Antibody Fv variants against a YCII-related domain-containing protein

The target was a YCII-related domain-containing protein: MSRKIKLIWDFRGPASAKTAEHHEIHLKEYIAIEKLPLNITGFSILNDMHATAFMVVTDENMIQVRDALKPHRGEVYEG

Starting Fv, numbered sequentially along each chain: VH: QVQLQESGAGLVKPSETLSLTCGVAGGSISNYAWSWIRQPPGKGLEWIGEIFYDGFTDYNPSLKSRVTISVDTSKSQFSLKLSSVTAADTAVYYCARDRSRSIWRFNFAYWGQGTLVTVSS VL: DIQMTQSPSILSASVGDRVTITCRASQSIGNRLAWYQQKPGKAPTLVIYDASSLQSGVPSRFSGTESGTEFTLTISSLQPDDFATYYCQQSDGFTATFGQGTKLEIK

Folding the sequences together gives this model.
């Protein structure tokens, strides 16, 4: 199977949890519009001043999505 | 504990290609981003580029046209080639790894000892 | 292209002093800034990541703060081991850029 990469956005401040949740909705819309092969997204609240959103891409789509959506970091997805 | 070690020729002629290898011991090369960073004598640090395990690369825009970074996971090595060198490319060259498994994070917690490459006619 | 400007270029100080080194980014980079210490003939060592997080094994007298595009490394009570060159480095986007360095010298 091809490698999957988790693209991650970090949000900080008192609105971070709400921003991360909203960003995930945006990520789901992007997947649908671009017809990407994976529909794996989420968000996490790390504390009251820090939350993340993520989406998973394949190796083939990684550069296209990275350059369009500008994630803050990435890592190998093993899910 | 992961350990990094640079190797390669310490003297390169102008207009030729600088070629270095970083050996990785005490840990896996898989699932990490690996960087090359250089420092001309008496000067500051310049990030050259990174490779993610499976061959994705990002390069410093000022060097991009001359740089190739590659990885050989079976040998636990990654390499740097810098073409068309001049005296301005004389520097100590370091390999480095991020503190975590993240890519594009650039928090370099692990460094090789560095190797001087001199470009001289 | 994000430019990082460090000040001062050279800082003279005595053991026990509180010292502050500043790095300014040419645009917003969030908290994507690291600080490194480098002694002559040695590789750099990571001191601070994510603007204010202390790297493991680094003494608590080191701290980092941010305000807008200005980032500050502070050593609260300078020790002999702290005389070195310090570099900031931004990591916003998919590239890294170092500041030009600050040499911290014994007065």
């Amino acid at each position: 199977m091809s490698r999957k990469i988790k693209l991650i956005w970090d949000f900080r401040g008192p609105a971070s949890a709400k921003t991360a949740e909203h960003h995930e909705i945006h990520l789901k819309e992007y997947i649908a519009i671009e017809k990407l092969p994976l529909n794996i997204t989420g968000f996490s609240i790390l504390n009251d001043m820090h939350a993340t959103a993520f989406m998973v891409v394949t190796d083939e789509n990684m550069i296209q999505v990275r350059d369009a959506l500008k994630p803050h970091r990435g890592e190998v997805y093993e899910g | 504990q992961v350990q990094l070690q640079e190797s390669g020729a310490g003297l390169v002629k102008p207009s030729e290609t600088l070629s270095l290898t970083c050996g990785v011991a005490g840990g896996s090369i898989s699932n990490y981003a690996w960087s090359w960073i250089r420092q001309p004598p008496g000067k500051g640090l310049e990030w050259i580029g990174e490779i993610f395990y499976d061959g994705f690369t990002d390069y410093n825009p000022s060097l991009k046209s001359r740089v190739t970074i590659s990885v050989d996971t079976s040998k636990s090595q990654f390499s740097l080639k810098l073409s068309s060198v001049t005296a301005a490319d004389t520097a100590v060259y370091y390999c480095a790894r991020d503190r975590s498994r993240s890519i594009w994070r650039f928090n370099f917690a692990y460094w090789g000892q560095g190797t001087l490459v001199t470009v001289s006619s | 292209d994000i430019q990082m400007t460090q000040s001062p270029s050279i800082l003279s100080a005595s053991v026990g002093d509180r010292v502050t080194i500043t790095c300014r980014a040419s645009q917003s980079i969030g908290n994507r800034l690291a600080w490194y210490q480098q002694k002559p003939g040695k590789a750099p060592t990571l001191v601070i990541y994510d603007a204010s997080s202390l790297q493991s094994g680094v003494p608590s007298r080191f701290s980092g703060t941010e305000s807008g595009t200005e980032f500050t490394l502070t050593i609260s009570s300078l020790q002999p081991d702290d005389f070195a060159t310090y570099y900031c480095q931004q990591s916003d986007g998919f590239t890294a850029t170092f500041g030009q360095g600050t040499k911290l010298e014994i007065k």

All structures and binding effects described here were computed, not measured.

In the starting binder, VH Asp58→Ser reduced predicted binding. Asp58, in CDR-H2, had formed a salt bridge with Arg66 on a target helix, and the serine variant could not be placed reliably on the target. A short, neutral side chain cannot supply that charge pairing, which probably explained the loss. The starting design remained the parent, the best design so far.

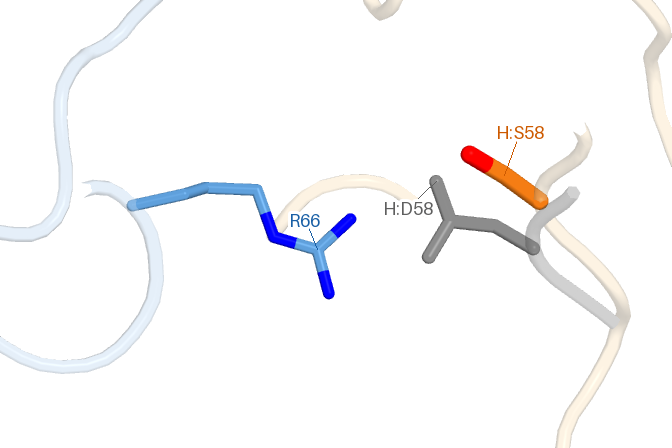
VH Asp58→Ser beside target Arg66, with the old side chain in gray, the new one in orange and the target in blue. Throughout, dashed lines are the polar contacts of just the one model drawn; some don't hold up in repeat predictions, and the text doesn't count them.

The takeaway for VL Arg32→Pro was that modelled binding deteriorated sharply. The CDR-L1 arginine had rested against target His72 and hydrogen-bonded to its backbone. No dependable complex emerged with proline, which lacks arginine's reach and may also have distorted the loop by restricting its backbone. The change was dropped.

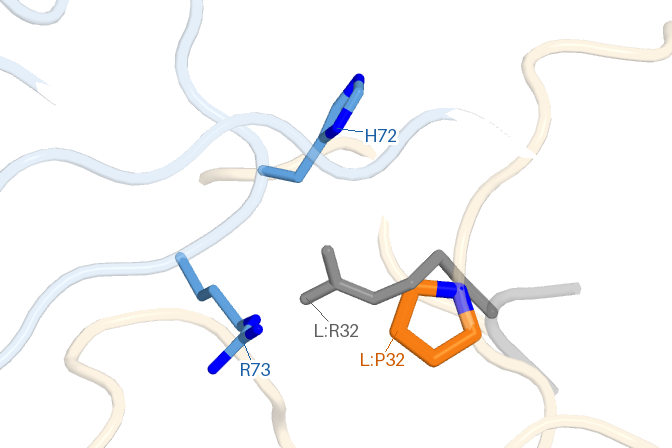
VL Arg32→Pro laid onto the parent's pose, with target His72 and Arg73.

With VH Trp104→Tyr, predicted binding went down steeply. This CDR-H3 tryptophan had lain against target Leu7, Met62, Arg66, Arg73 and Gly74, spanning helix and strands. The variant's position on the target was uncertain. Although tyrosine is also aromatic, its smaller ring presumably could not cover the same surface, and Trp104 was kept.

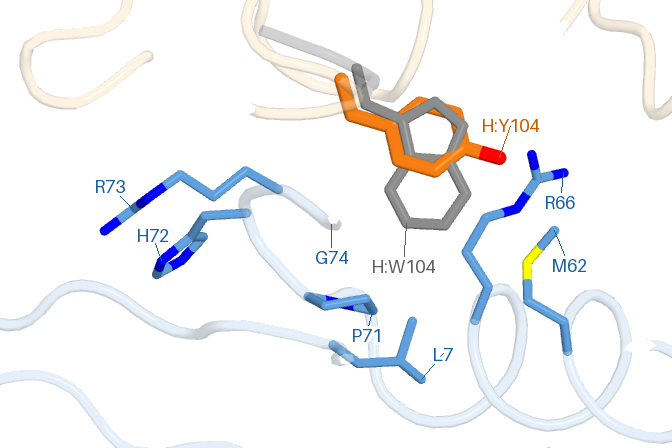
VH Trp104→Tyr laid onto the parent's pose, among target residues including Leu7, Met62, Arg66, Arg73 and Gly74.

Once VL Phe94→Tyr was made, the binder was predicted to grip the target more tightly than the parent did. In CDR-L3, phenylalanine had touched target Arg66, Lys70 and Pro71. Tyrosine stayed against Arg66 and hydrogen-bonded to the backbone of Pro71, while the Lys70 contact and one between VL Asn31 and target Arg12 faded. A hydroxyl able to reach the target's loop backbone may have helped in this background. The variant became the parent.

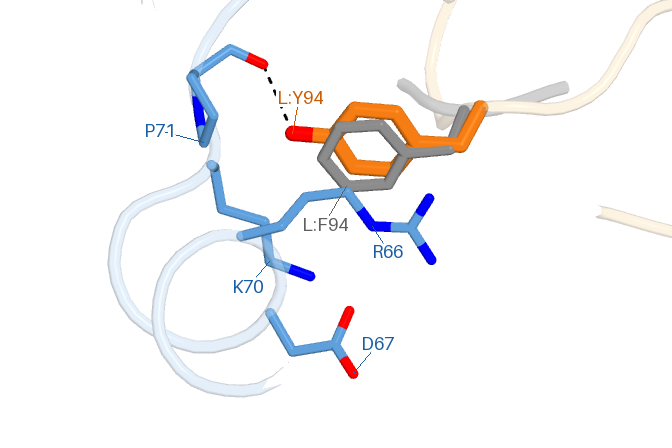
VL Phe94→Tyr with target Arg66, Asp67, Lys70 and Pro71.

In this new parent, VH Ser102→Lys greatly reduced computed binding. The CDR-H3 serine had only grazed target Gly74 and Glu75, and the lysine variant had no trustworthy placement. Such slight contacts did not explain the loss. Despite the nearby negative charge, there may have been too little room for a long side chain. Serine stayed.

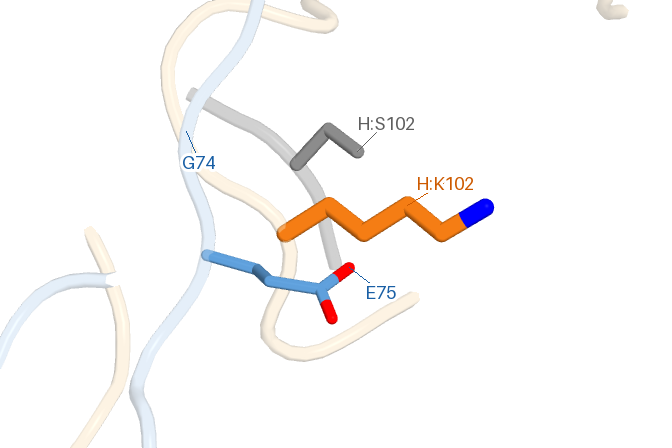
VH Ser102→Lys near target Gly74 and Glu75.

For VL Arg32→Tyr/VL Tyr94→Phe, the upshot was that predicted binding deteriorated badly. The original side chains had hydrogen-bonded to the target backbone, Arg32 at His72 and Tyr94 at Pro71, with Tyr94 also leaning on target Arg66. The double variant gave no reliable complex, and this comparison alone could not divide the loss between the changes. It was set aside.

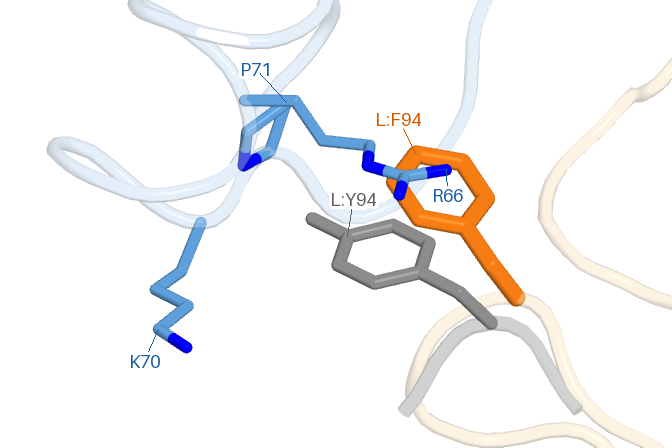
The VL Tyr94→Phe part of the pair laid onto the parent's pose, with target Arg66, Lys70 and Pro71.

With VL Asn31→His, modelled binding stayed put. Asparagine in CDR-L1 had just brushed target Arg12, whereas the histidine ring settled against it. The closer contact brought no clear benefit, suggesting that this spot contributed little, and the parent was retained.

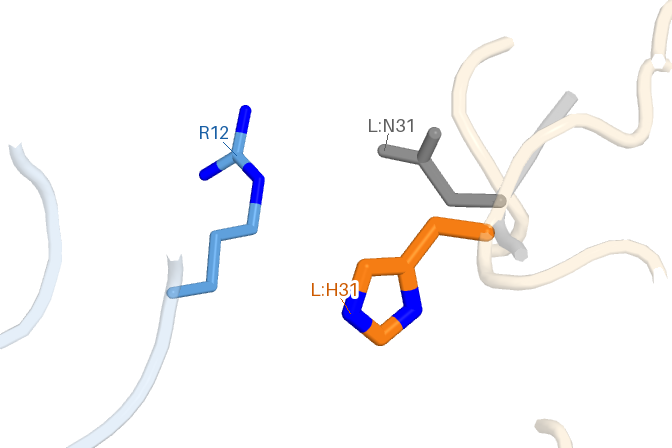
VL Asn31→His beside target Arg12.

Once VH Phe56→Asp was made, the binder was expected to hold the target far more loosely than the parent did. The CDR-H2 phenylalanine had covered Met62 and Ile63 on the target helix; with aspartate, no convincing bound arrangement appeared. Putting a carboxylate against this hydrophobic patch would remove nonpolar contact and cost the charge some of its surrounding water, a likely reason for the drop. Phe56 was kept.

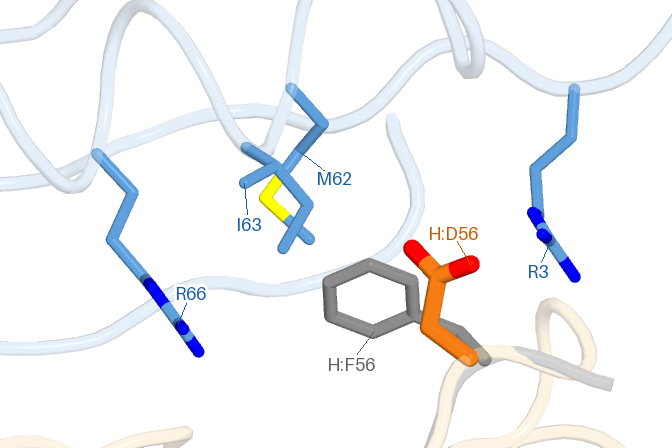
VH Phe56→Asp laid onto the parent's pose, with target Arg3, Met62, Ile63 and Arg66.

In this binder, VL Arg32→Lys did not appreciably alter predicted binding. Lysine gave up the hydrogen bond to the backbone of target His72 and made no lasting contact of its own, while VH Phe52 gained a contact with target Glu75. The hydrogen bond therefore seemed dispensable, at least when the side chain remained long, flexible and positive. The parent was unchanged.

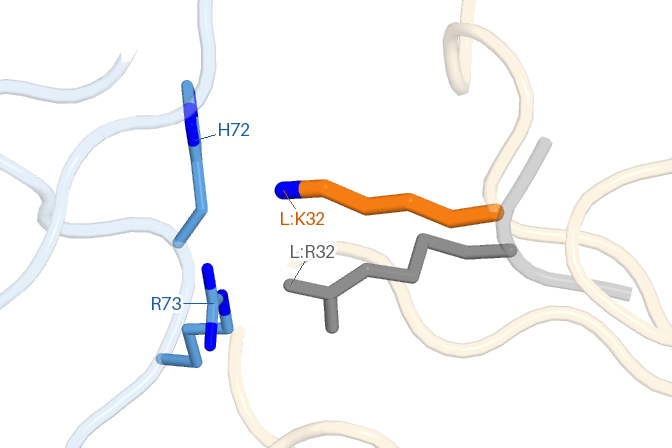
VL Arg32→Lys with target His72 and Arg73.

The takeaway for VL Arg32→Tyr alone was that computed binding deteriorated severely. Arginine had reached the backbone of target His72, but the tyrosine variant could not be positioned with confidence and was dropped. This change was thus enough to account for the loss in the earlier pair. With lysine tolerated and both proline and tyrosine costly, the position appeared to need flexibility, positive charge or both.

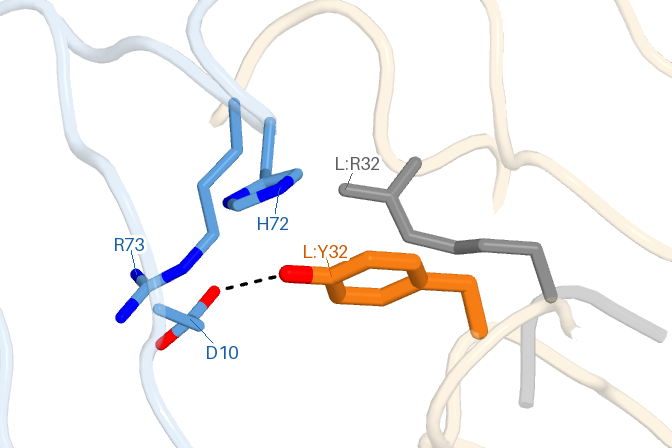
VL Arg32→Tyr with target Asp10, His72 and Arg73.

With VH Phe56→Ile/VH Ile103→Ser, predicted binding stayed about where it was. Ile56 touched target Ile5 and Met62, where phenylalanine had touched Met62 and Ile63. In CDR-H3, Ser103 kept the backbone-to-backbone hydrogen bond with target Gly74 and exchanged isoleucine's packing for a further hydrogen bond to that backbone. Elsewhere, VH Phe52 met target Glu75, VH Tyr53 met target Val76, and VH Ser102 hydrogen-bonded to Glu75. The changes may each have been neutral or may have offset one another. Neither was carried forward.

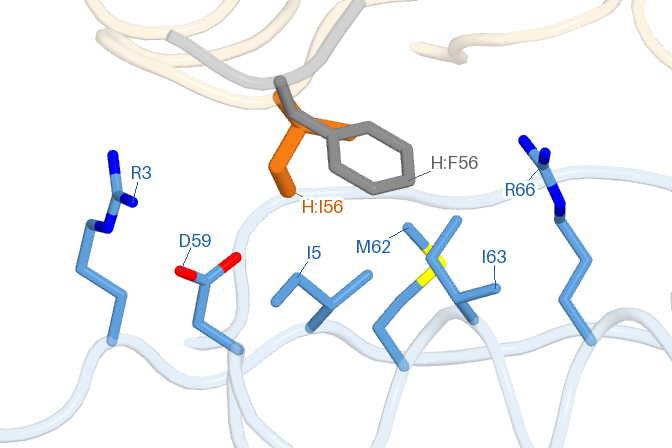
The VH Phe56→Ile part of the pair, with target Arg3, Ile5, Asp59, Met62, Ile63 and Arg66.

Once VH Asp54→Thr/VH Ser100→Gly was made, the modelled grip on the target was tighter than the parent's. In CDR-H2, Asp54 had formed a salt bridge with target Arg3, and threonine simply rested against that residue. Position 100 in CDR-H3 made no persistent contact as either serine or glycine. VH Tyr53 also replaced VH Phe52 against target Val76.

These contacts did not readily explain the gain. Asp54 had been close to target Asp59 in the starting design, so removing its charge may have eased repulsion, or glycine may have let CDR-H3 settle differently. Neither change was tested alone, and both passed into the new parent.

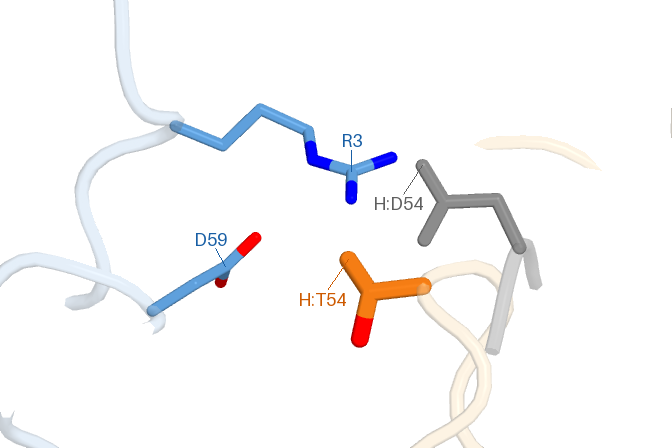
The VH Asp54→Thr part of the pair, with target Arg3 and Asp59.

In that parent, VH Ile103→Met boosted predicted binding. Both residues lay against target Gly74 and made the same backbone-to-backbone hydrogen bond with it, so their own contacts did not account for the difference. The neighbouring VH Ser102, however, gained a hydrogen bond to target Glu75. Unbranched methionine may have let the loop sit more comfortably along the target strand, although that bond had also appeared in the Ser103 double variant without a net gain. Met103 was carried forward.

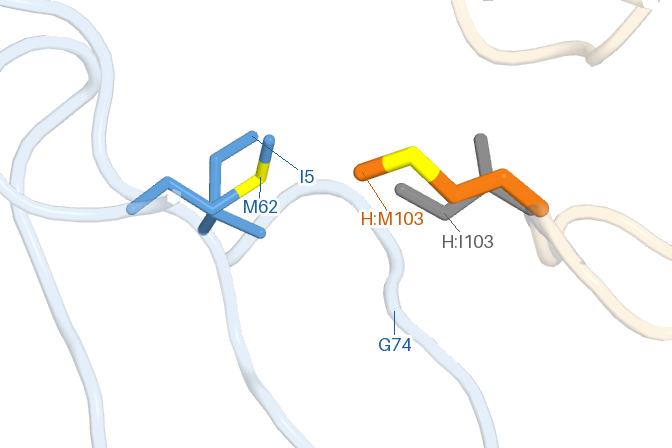
VH Ile103→Met with target Ile5, Met62 and Gly74.

For VL Tyr94→Phe, the upshot was that computed binding held steady. Phenylalanine lost the hydrogen bond to the backbone of target Pro71, stayed against Arg66 and touched Lys70, while VH Arg105 came near the like-charged target Arg12. Tyrosine's earlier advantage thus seemed to depend on the rest of the binder. The parent kept Tyr94.

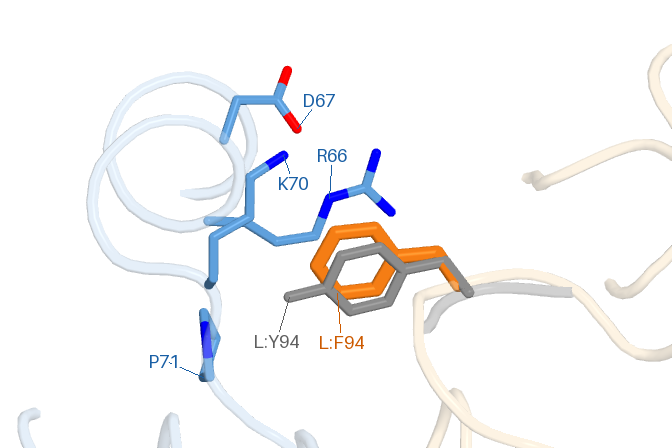
VL Tyr94→Phe with target Arg66, Asp67, Lys70 and Pro71.

With VH Trp104→Asn/VH Arg105→Glu, predicted binding went down a long way, and the Fv adopted a different pose. Asn104 touched only target Arg12, abandoning tryptophan's site among Leu7, Met62, Arg66, Arg73 and Gly74. Arg105, also in CDR-H3, had lain against target Arg73 despite their shared charge, yet the oppositely charged glutamate found no stable partner. Losing tryptophan was a plausible cause given the Tyr104 result, but the effect of Glu105 could not be separated. The variant was dropped.

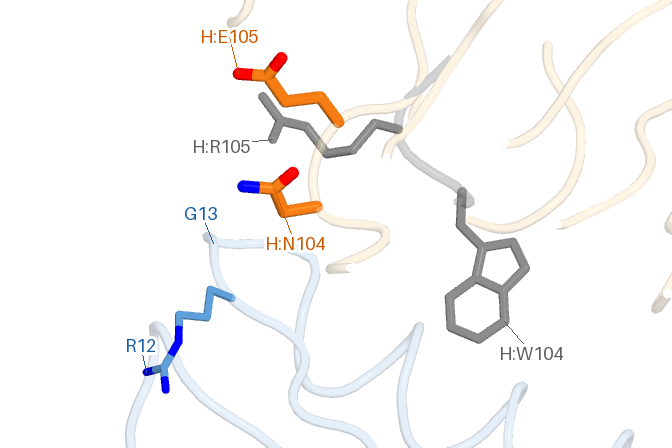
VH Trp104→Asn/VH Arg105→Glu with the parent laid onto the variant's pose, near target Arg12 and Gly13.

Once VH Asn31→Val was made, the binder was predicted to grip about as tightly as the parent did. Both side chains at this CDR-H1 position sat against target Val76. Making that contact more hydrophobic apparently added little, and asparagine stayed.

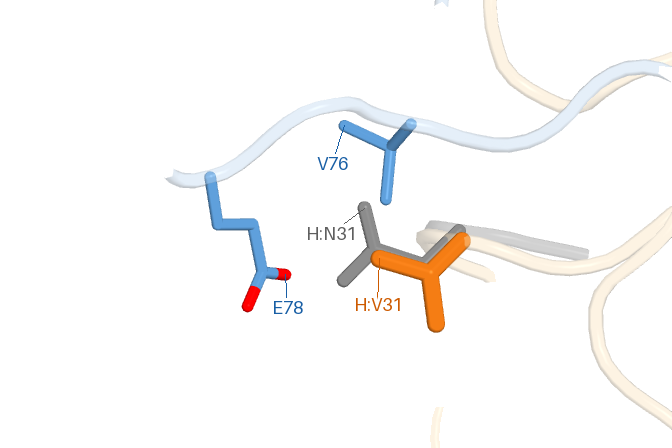
VH Asn31→Val with target Val76 and Glu78.

The best design overall carried VH Asp54→Thr/VH Ser100→Gly/VH Ile103→Met/VL Phe94→Tyr. Its predicted binding was far better than that of the starting Fv, and its interface was modelled with confidence.

Final sequence: VH: QVQLQESGAGLVKPSETLSLTCGVAGGSISNYAWSWIRQPPGKGLEWIGEIFYTGFTDYNPSLKSRVTISVDTSKSQFSLKLSSVTAADTAVYYCARDRGRSMWRFNFAYWGQGTLVTVSS VL: DIQMTQSPSILSASVGDRVTITCRASQSIGNRLAWYQQKPGKAPTLVIYDASSLQSGVPSRFSGTESGTEFTLTISSLQPDDFATYYCQQSDGYTATFGQGTKLEIK

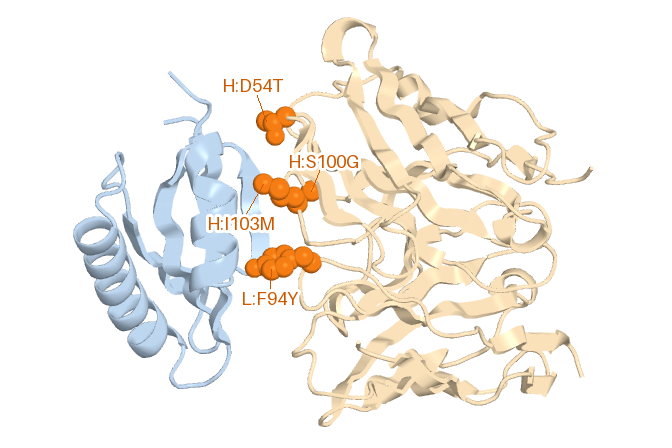
The whole final complex, with the target in pale blue, the binder in pale orange and the side chains that differ from the start as orange spheres.

The predictions favored a binder built around VH Trp104, whose large ring bridged the target's helix and strands. Along the helix they favored a hydrophobic residue at VH 56 against target Met62, and an acidic one at VH 58 paired with target Arg66. Along the strand, the backbone of VH 103 bonded to target Gly74, with methionine preferred to isoleucine, while the small VH Ser102 reached target Glu75. VH Arg101 added a salt bridge to target Glu78 but was never varied. Neutral VH Thr54 and flexible VH Gly100 were favored as a pair.

On the light chain, the predictions favored arginine or lysine at VL 32, near target His72, and an aromatic ring at VL 94 sat against target Arg66, with tyrosine matching or beating phenylalanine depending on the background. Position 31 of each chain tolerated the replacement tried. The changes to avoid, by these predictions, were shrinking VH Trp104, putting aspartate at VH 56 or lysine at VH 102, removing the charge at VH 58, and placing proline or tyrosine at VL 32.